# Tracing substitutions in a minibinder against a monooxygenase

The starting design was a 65-residue minibinder that laid two helices against its target, a monooxygenase from Verrucomicrobiota.

Target sequence: MKDRLSKLNVLVVRYKYDLREDNDIIELSKNEEMLKIWSTIPGLGVKFALANPDENEYGGVYLFEDDESLEAFLASPLLKEWGEHPDVSELTFRKYQVLPDFTLKTIKPNYISGDFINDLAPKS

Starting design: SVEDKMEEVMKEFEAILKETQKVLEKLKKDPDNEELKAMAQEYDAMLLHLQFEYLRLIRERRRNQ

Here is the predicted structure of the unmutated complex.
């Protein structure tokens, strides 16, 4: 239980995209086929894709299953392609680990009557 | 046309994605194969390149409208 949380390797990615007048990244996010690239990254379990359009800032929170997979991603030619793109600036990567005891204590069982996971999933 | 170029980028993306998935299936059976790992990484860089090309074409399309 807590052992799974302590093994999570978290990568936070942030960058600026230099096309403020066109929200092209939001349009891309609607192209389901293009998003499948993220399913091909070894060891990447989930990407929480992030947008702050008012600041022209985008990124993600990436959960990797182990440190080896995260380090392989950081050393990959994909990052070179990303960092060399002319419309991308201020690309940063920060590694974190999860604090399992702290994380578990922030869950509010009374908030959702045990339905917190259901509230995160789409309701039909 | 821009739309024709966008279709070409999508076809190339889908073709490379399919090859990437084949490599990943082979890696499940041979997880220490460094050549397959490098292939998957190079394919991922190509996929990101095509994704950025698609973004450029979205912008070009809007400027022409």
């Amino acid at each position: 239980m807590k052992d799974r949380l302590s093994k999570l390797n978290v990568l936070v990615v942030r960058y600026k995209y230099d096309l403020r007048e066109d929200n092209d990244i939001i349009e891309l996010s609607k192209n389901e086929e293009m998003l499948k690239i993220w399913s091909t990254i070894p060891g990447l379990g989930v990407k929480f894709a992030l947008a702050n359009p008012d600041e022209n800032e985008y990124g993600g929170v990436y959960l990797f299953e182990d440190d080896e997979s995260l380090e392989a991603f950081l050393a990959s030619p994909l990052l070179k392609e990303w960092g060399e793109h002319p419309d991308v600036s201020e690309l940063t990567f920060r590694k974190y680990q999860v604090l399992p005891d702290f994380t578990l204590k922030t869950i509010k069982p009374n908030y959702i009557s045990g339905d917190f996971i259901n509230d995160l999933a789409p309701k039909s | 046309s821009v739309e024709d170029k966008m279709e070409e980028v999508m076809k190339e993306f889908e073709a490379i994605l399919k090859e990437t998935q084949k490599v990943l299936e082979k890696l499940k059976k041979d997880p220490d194969n460094e050549e397959l790992k490098a292939m998957a990484q190079e394919y991922d860089a190509m996929l990101l390149h095509l994704q950025f090309e698609y973004l450029r074409l979205i912008r070009e399309r809007r400027r022409n409208q």

Binder helix 1 lay along the target's Asn31 to Thr40 stretch. Helix 2 made most of the contacts, meeting the target's Ile37, Leu78 and Trp82 with hydrophobic side chains and its Asp22, Asp24, Glu27 and Asp87 with arginines. All structures and outcomes here were computed, and none was checked by experiment. Each variant was compared with its parent, the best design up to that point.

## 1. Leu48Arg

The binder's Leu48, in helix 2, packed against the target's Leu78, Glu81 and Trp82. Relative to the parent, arginine made the predicted interaction far weaker. The variant could not be placed reliably on the target. A long, charged side chain probably suited this largely hydrophobic patch poorly, even with Glu81 nearby.

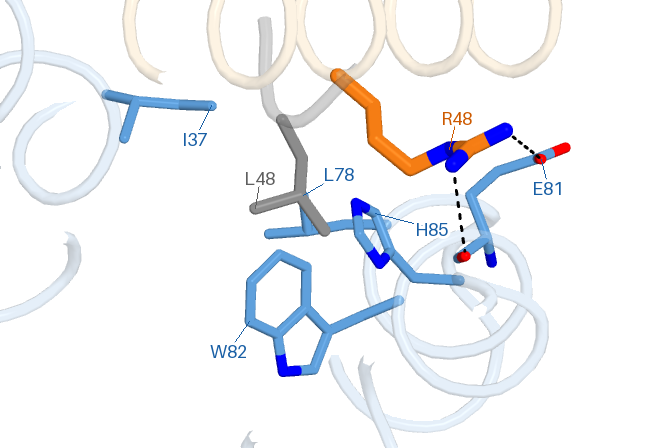
Leu48Arg beside the target's Leu78, Glu81 and Trp82, with the old side chain gray, the new one orange and target residues blue. Only one of the repeated predictions is pictured each time, with dashes for its possible hydrogen bonds; a bond that most other predictions lack is treated as absent in the text.

## 2. Glu42Gln

Glu42, in binder helix 2, rested against the target's Pro77. Predicted binding with glutamine was on par with the parent's. The similarly shaped Gln42 kept the contact, suggesting that the negative charge was dispensable.

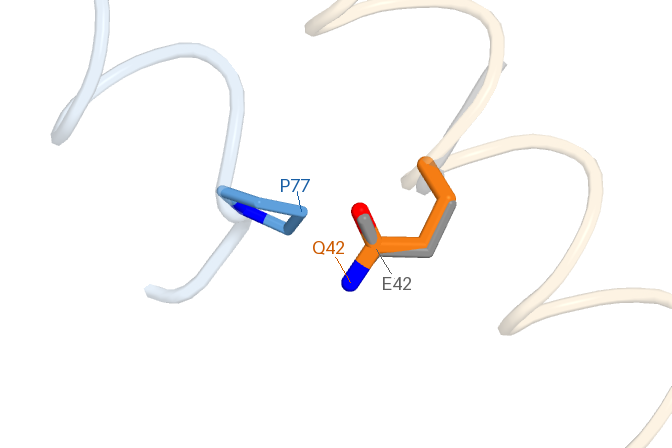
Glu42Gln beside the target's Pro77.

## 3. Arg59Lys

Late in helix 2, the binder's Arg59 touched the target's Leu19 and formed a salt bridge with its Asp87. Lysine likely left complex formation unaffected. Lys59 kept the Leu19 contact but lost the bridge, which apparently contributed little.

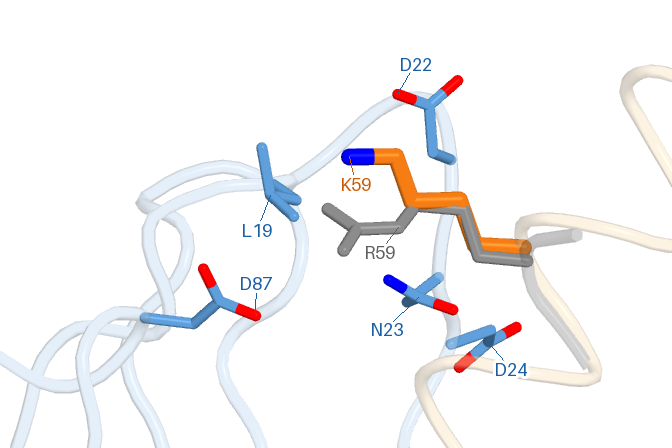
Arg59Lys with target residues including Leu19 and Asp87.

## 4. Leu55Ala

Leu55, in binder helix 2, sat among the target's Tyr17, Asp24, Ile25 and Leu28. The computed outcome for alanine was a wash. Ala55 reached only Asp24, whose salt bridge switched from the binder's Arg62 to Arg59. Despite its many neighbors, the leucine seemed to add little net benefit.

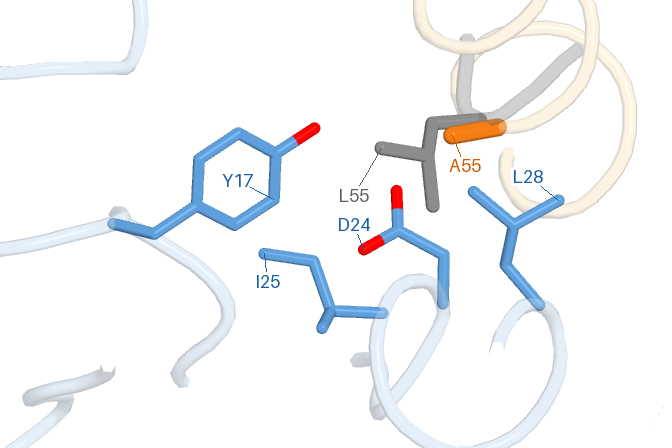
Leu55Ala among the target's Tyr17, Asp24, Ile25 and Leu28.

## 5. Leu47Ile

The binder's Leu47, midway along helix 2, leaned on the target's Ile37. Grafting isoleucine onto the parent greatly loosened its modelled grip. No dependable binding arrangement emerged, so there were no contacts to explain the loss. Isoleucine is equally hydrophobic but branches next to the backbone, which may have disturbed the helix or its fit.

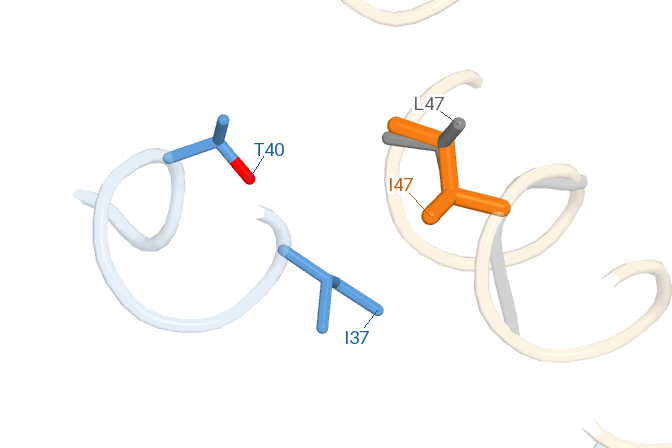
Leu47Ile near the target's Ile37 and Thr40.

## 6. His49Arg

His49, in binder helix 2, lay against the target's Glu81 and hydrogen-bonded to it. With arginine in place, the target was predicted to be engaged about as well as by the parent. Arg49 formed a salt bridge with Glu81, apparently an even trade for the hydrogen bond.

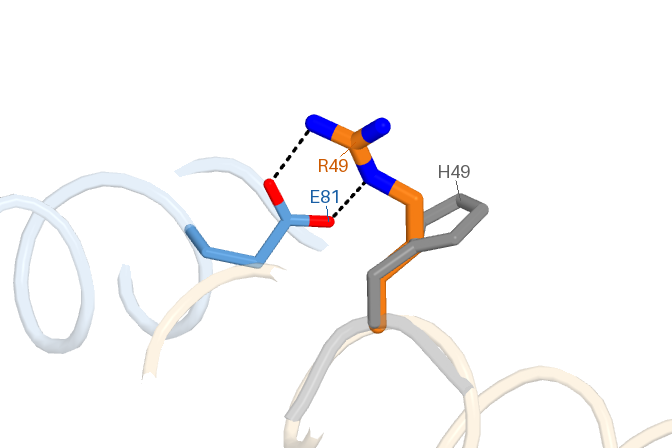
His49Arg beside the target's Glu81.

## 7. Met10Ile

In helix 1, the binder's Met10 contacted the target's Asn31, Glu33 and Met34. Isoleucine made the predicted interaction neither stronger nor weaker. Ile10 only grazed Asn31 and Met34, so methionine's fuller packing was probably worth little.

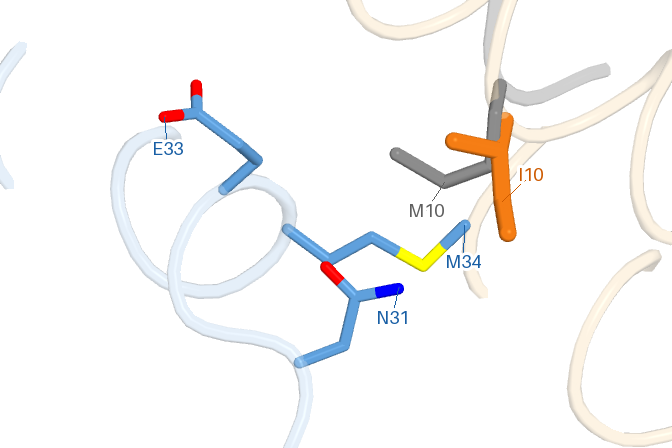
Met10Ile near the target's Asn31, Glu33 and Met34.

## 8. Asp44Gln

Asp44, in binder helix 2, hydrogen-bonded to the target's Thr40 and touched its Ile41. Predicted binding with glutamine was better than the parent's, and this variant became the new parent.

Gln44 hydrogen-bonded to both the side chain and the backbone of Thr40, and packed against Thr40 and Ile41. Elsewhere, the binder's Arg59 gained a salt bridge to the target's Asp24. Glutamine reaches farther than aspartate and can donate hydrogen bonds, which plausibly let it engage the backbone without bringing a charge close to Ile41.

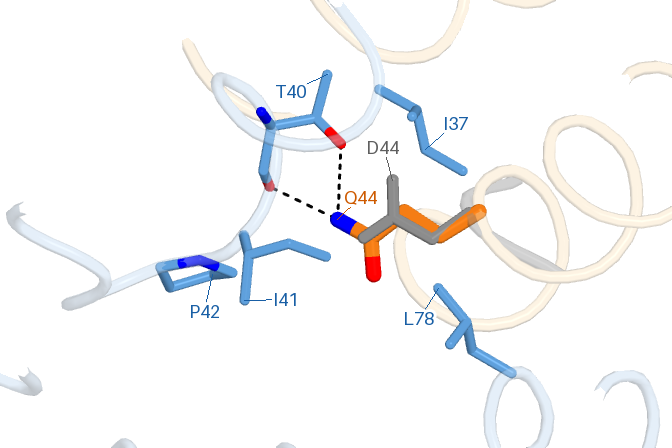
Asp44Gln with target residues including Thr40 and Ile41.

## 9. Ile58His

The binder's Ile58, late in helix 2, packed against the target's Asp24 and Glu27. Histidine likely left complex formation unchanged. His58 touched only Glu27, and neighboring contacts lapsed, including the salt bridge from binder Arg61 to Glu27. This end of the interface appeared forgiving.

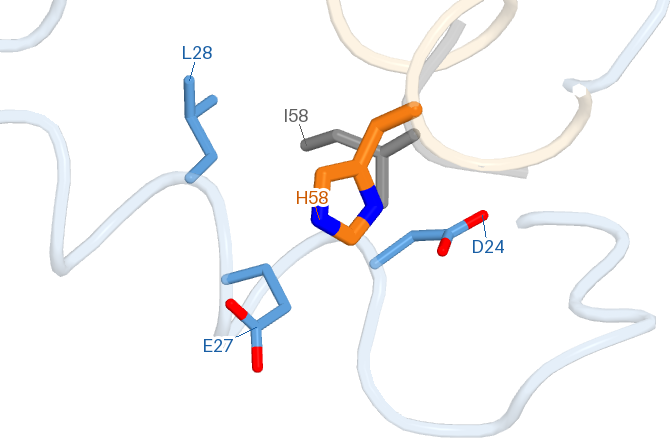
Ile58His near the target's Asp24, Glu27 and Leu28.

## 10. Met10Gln

The parent still had Met10 in helix 1, against the target's Asn31, Glu33 and Met34. The computed outcome for glutamine was a gain, and the substitution was carried forward alongside Gln44.

Gln10 exchanged the packing for a hydrogen bond to Asn31. The gain came although binder Gln51 stopped packing on target Met34, and binder Arg59 and Arg62 lost bridges to target Asp24 and Glu27, respectively. Pairing two amides probably suited this spot better than either hydrophobic residue had.

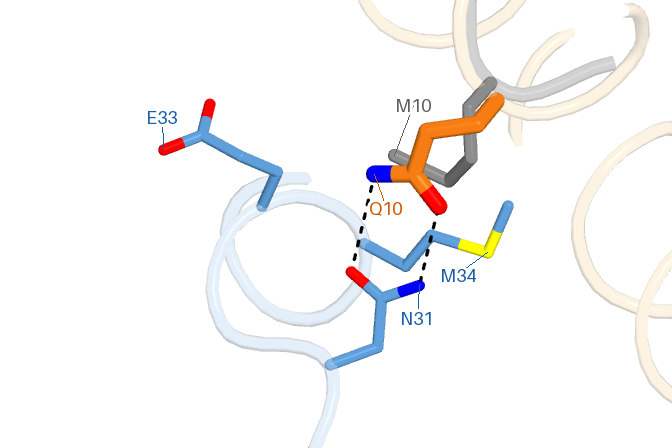
Met10Gln near the target's Asn31, Glu33 and Met34.

## 11. Leu24Ile

The binder's Leu24, in helix 1, touched the target's Thr40. Introducing isoleucine left the modelled grip unchanged. Ile24 preserved the contact, although binder Gln44 no longer packed on Thr40. Either hydrophobic shape seemed adequate here, unlike at position 47.

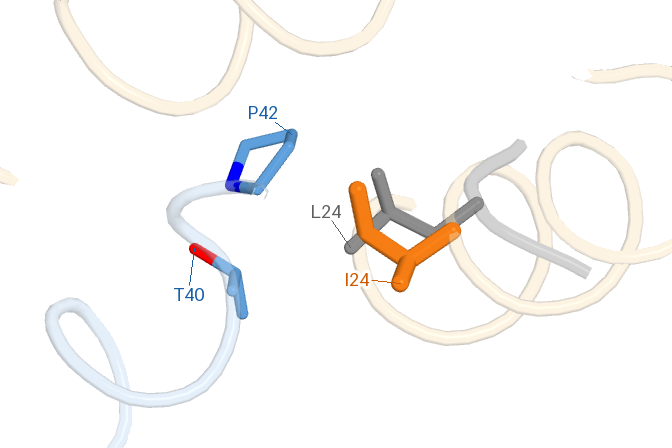
Leu24Ile near the target's Thr40 and Pro42.

## 12. Gln10Lys

Gln10, in binder helix 1, hydrogen-bonded to the target's Asn31. With lysine in place, the target was predicted to be engaged less well than by the parent. Lys10 merely brushed the target's Met34 and formed no salt bridge with the nearby Glu33. Losing the Asn31 bond was the likely cost, consistent with glutamine's advantage over methionine.

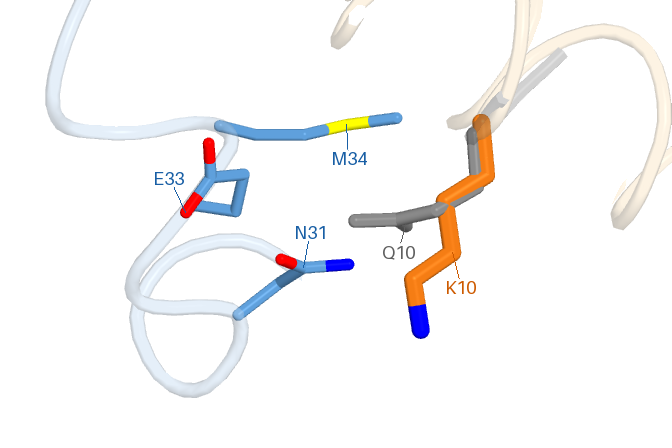
Gln10Lys near the target's Asn31, Glu33 and Met34.

## 13. Asp32Gly

Asp32, in the loop between the binder's helices, had no persistent contact with the target. Glycine neither strengthened nor weakened the predicted interaction. Gly32 also stayed clear of the target, and the loop presumably tolerated the extra flexibility.

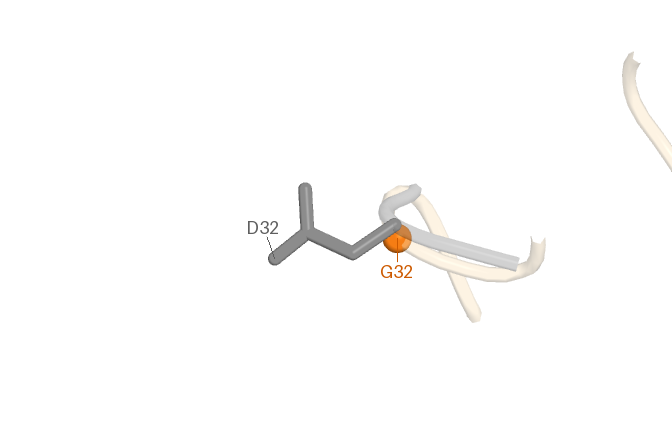
Asp32Gly, with no target residue close enough to be drawn.

## 14. Leu55Glu

The parent retained Leu55 in helix 2, among the target's Tyr17, Asp24, Ile25 and Leu28. Predicted binding with glutamate was better than the parent's, so Glu55 joined Gln10 and Gln44 in the new parent.

Glu55 packed against Tyr17 and formed a salt bridge with the target's Arg20, though it also lay near the like-charged Asp24. The binder's Arg59 gained a hydrogen bond to Tyr17, its Arg63 no longer sat close to Arg20, and its Phe52 lost contact with target Val88. Since alanine had shown that leucine's packing was expendable, the new polar interactions probably accounted for the gain.

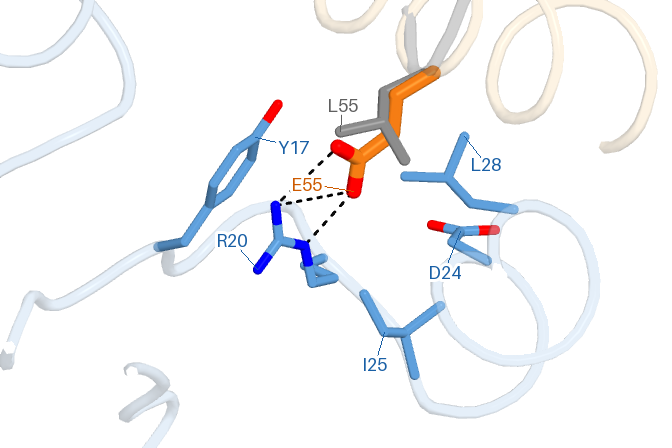
Leu55Glu with target residues including Tyr17, Arg20 and Asp24.

## 15. His49Tyr

The binder's His49, in helix 2, still packed against and hydrogen-bonded to the target's Glu81. Tyrosine likely had no appreciable effect on complex formation. Tyr49 kept only the packing. Together with the arginine variant, this suggested that a polar bond to Glu81 was optional.

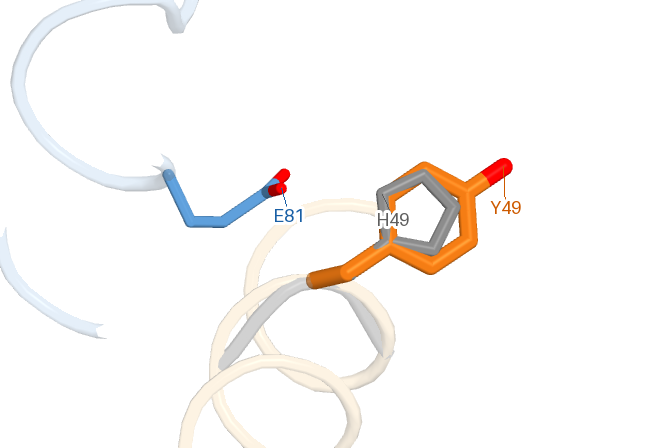
His49Tyr beside the target's Glu81.

## 16. Glu42Val

Glu42, in binder helix 2, remained against the target's Pro77. The computed outcome for valine was a large loss, with no trustworthy placement on the target. Because glutamine had been tolerated, charge removal alone was an unlikely cause. Valine's short, branched side chain may have suited the helix poorly, but the contacts could not settle this.

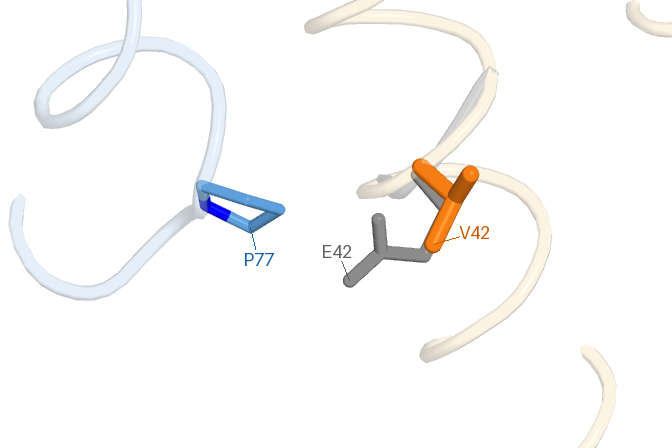
Glu42Val beside the target's Pro77, with the variant laid onto the earlier design's pose.

## The final design

The best design overall combined Met10Gln, Asp44Gln and Leu55Glu. It had a confidently modelled interface and was predicted to bind far better than the starting design.

Final sequence: SVEDKMEEVQKEFEAILKETQKVLEKLKKDPDNEELKAMAQEYQAMLLHLQFEYERLIRERRRNQ

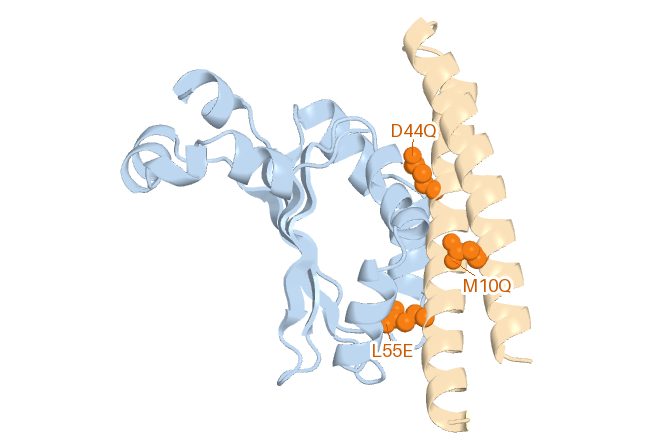
The final complex, with the target pale blue, the binder pale orange and side chains that differ from the start as orange spheres.

## What this target wants from a binder

The predictions favored a hydrophobic center with well-matched polar groups around it. At the center, they favored keeping binder Leu47 against target Ile37, and binder Leu48 against target Leu78 and Trp82. The binder's Phe13, Gln51 and Phe52 also contacted the target throughout, but were never varied.

Around that center, they favored neutral amides at binder positions 10 and 44, hydrogen-bonding to the target's Asn31 and Thr40, and an acidic side chain at 55, reaching its Arg20. Position 42 accepted a long polar residue, glutamate or glutamine, against target Pro77. Binder positions 24, 32, 49, 58 and 59 tolerated the alternatives tried.

The predictions weighed heavily against arginine at 48, isoleucine at 47 and valine at 42, and more moderately against replacing Gln10 with lysine. They gave no reward for simply adding a positive charge beside one of the target's acidic residues.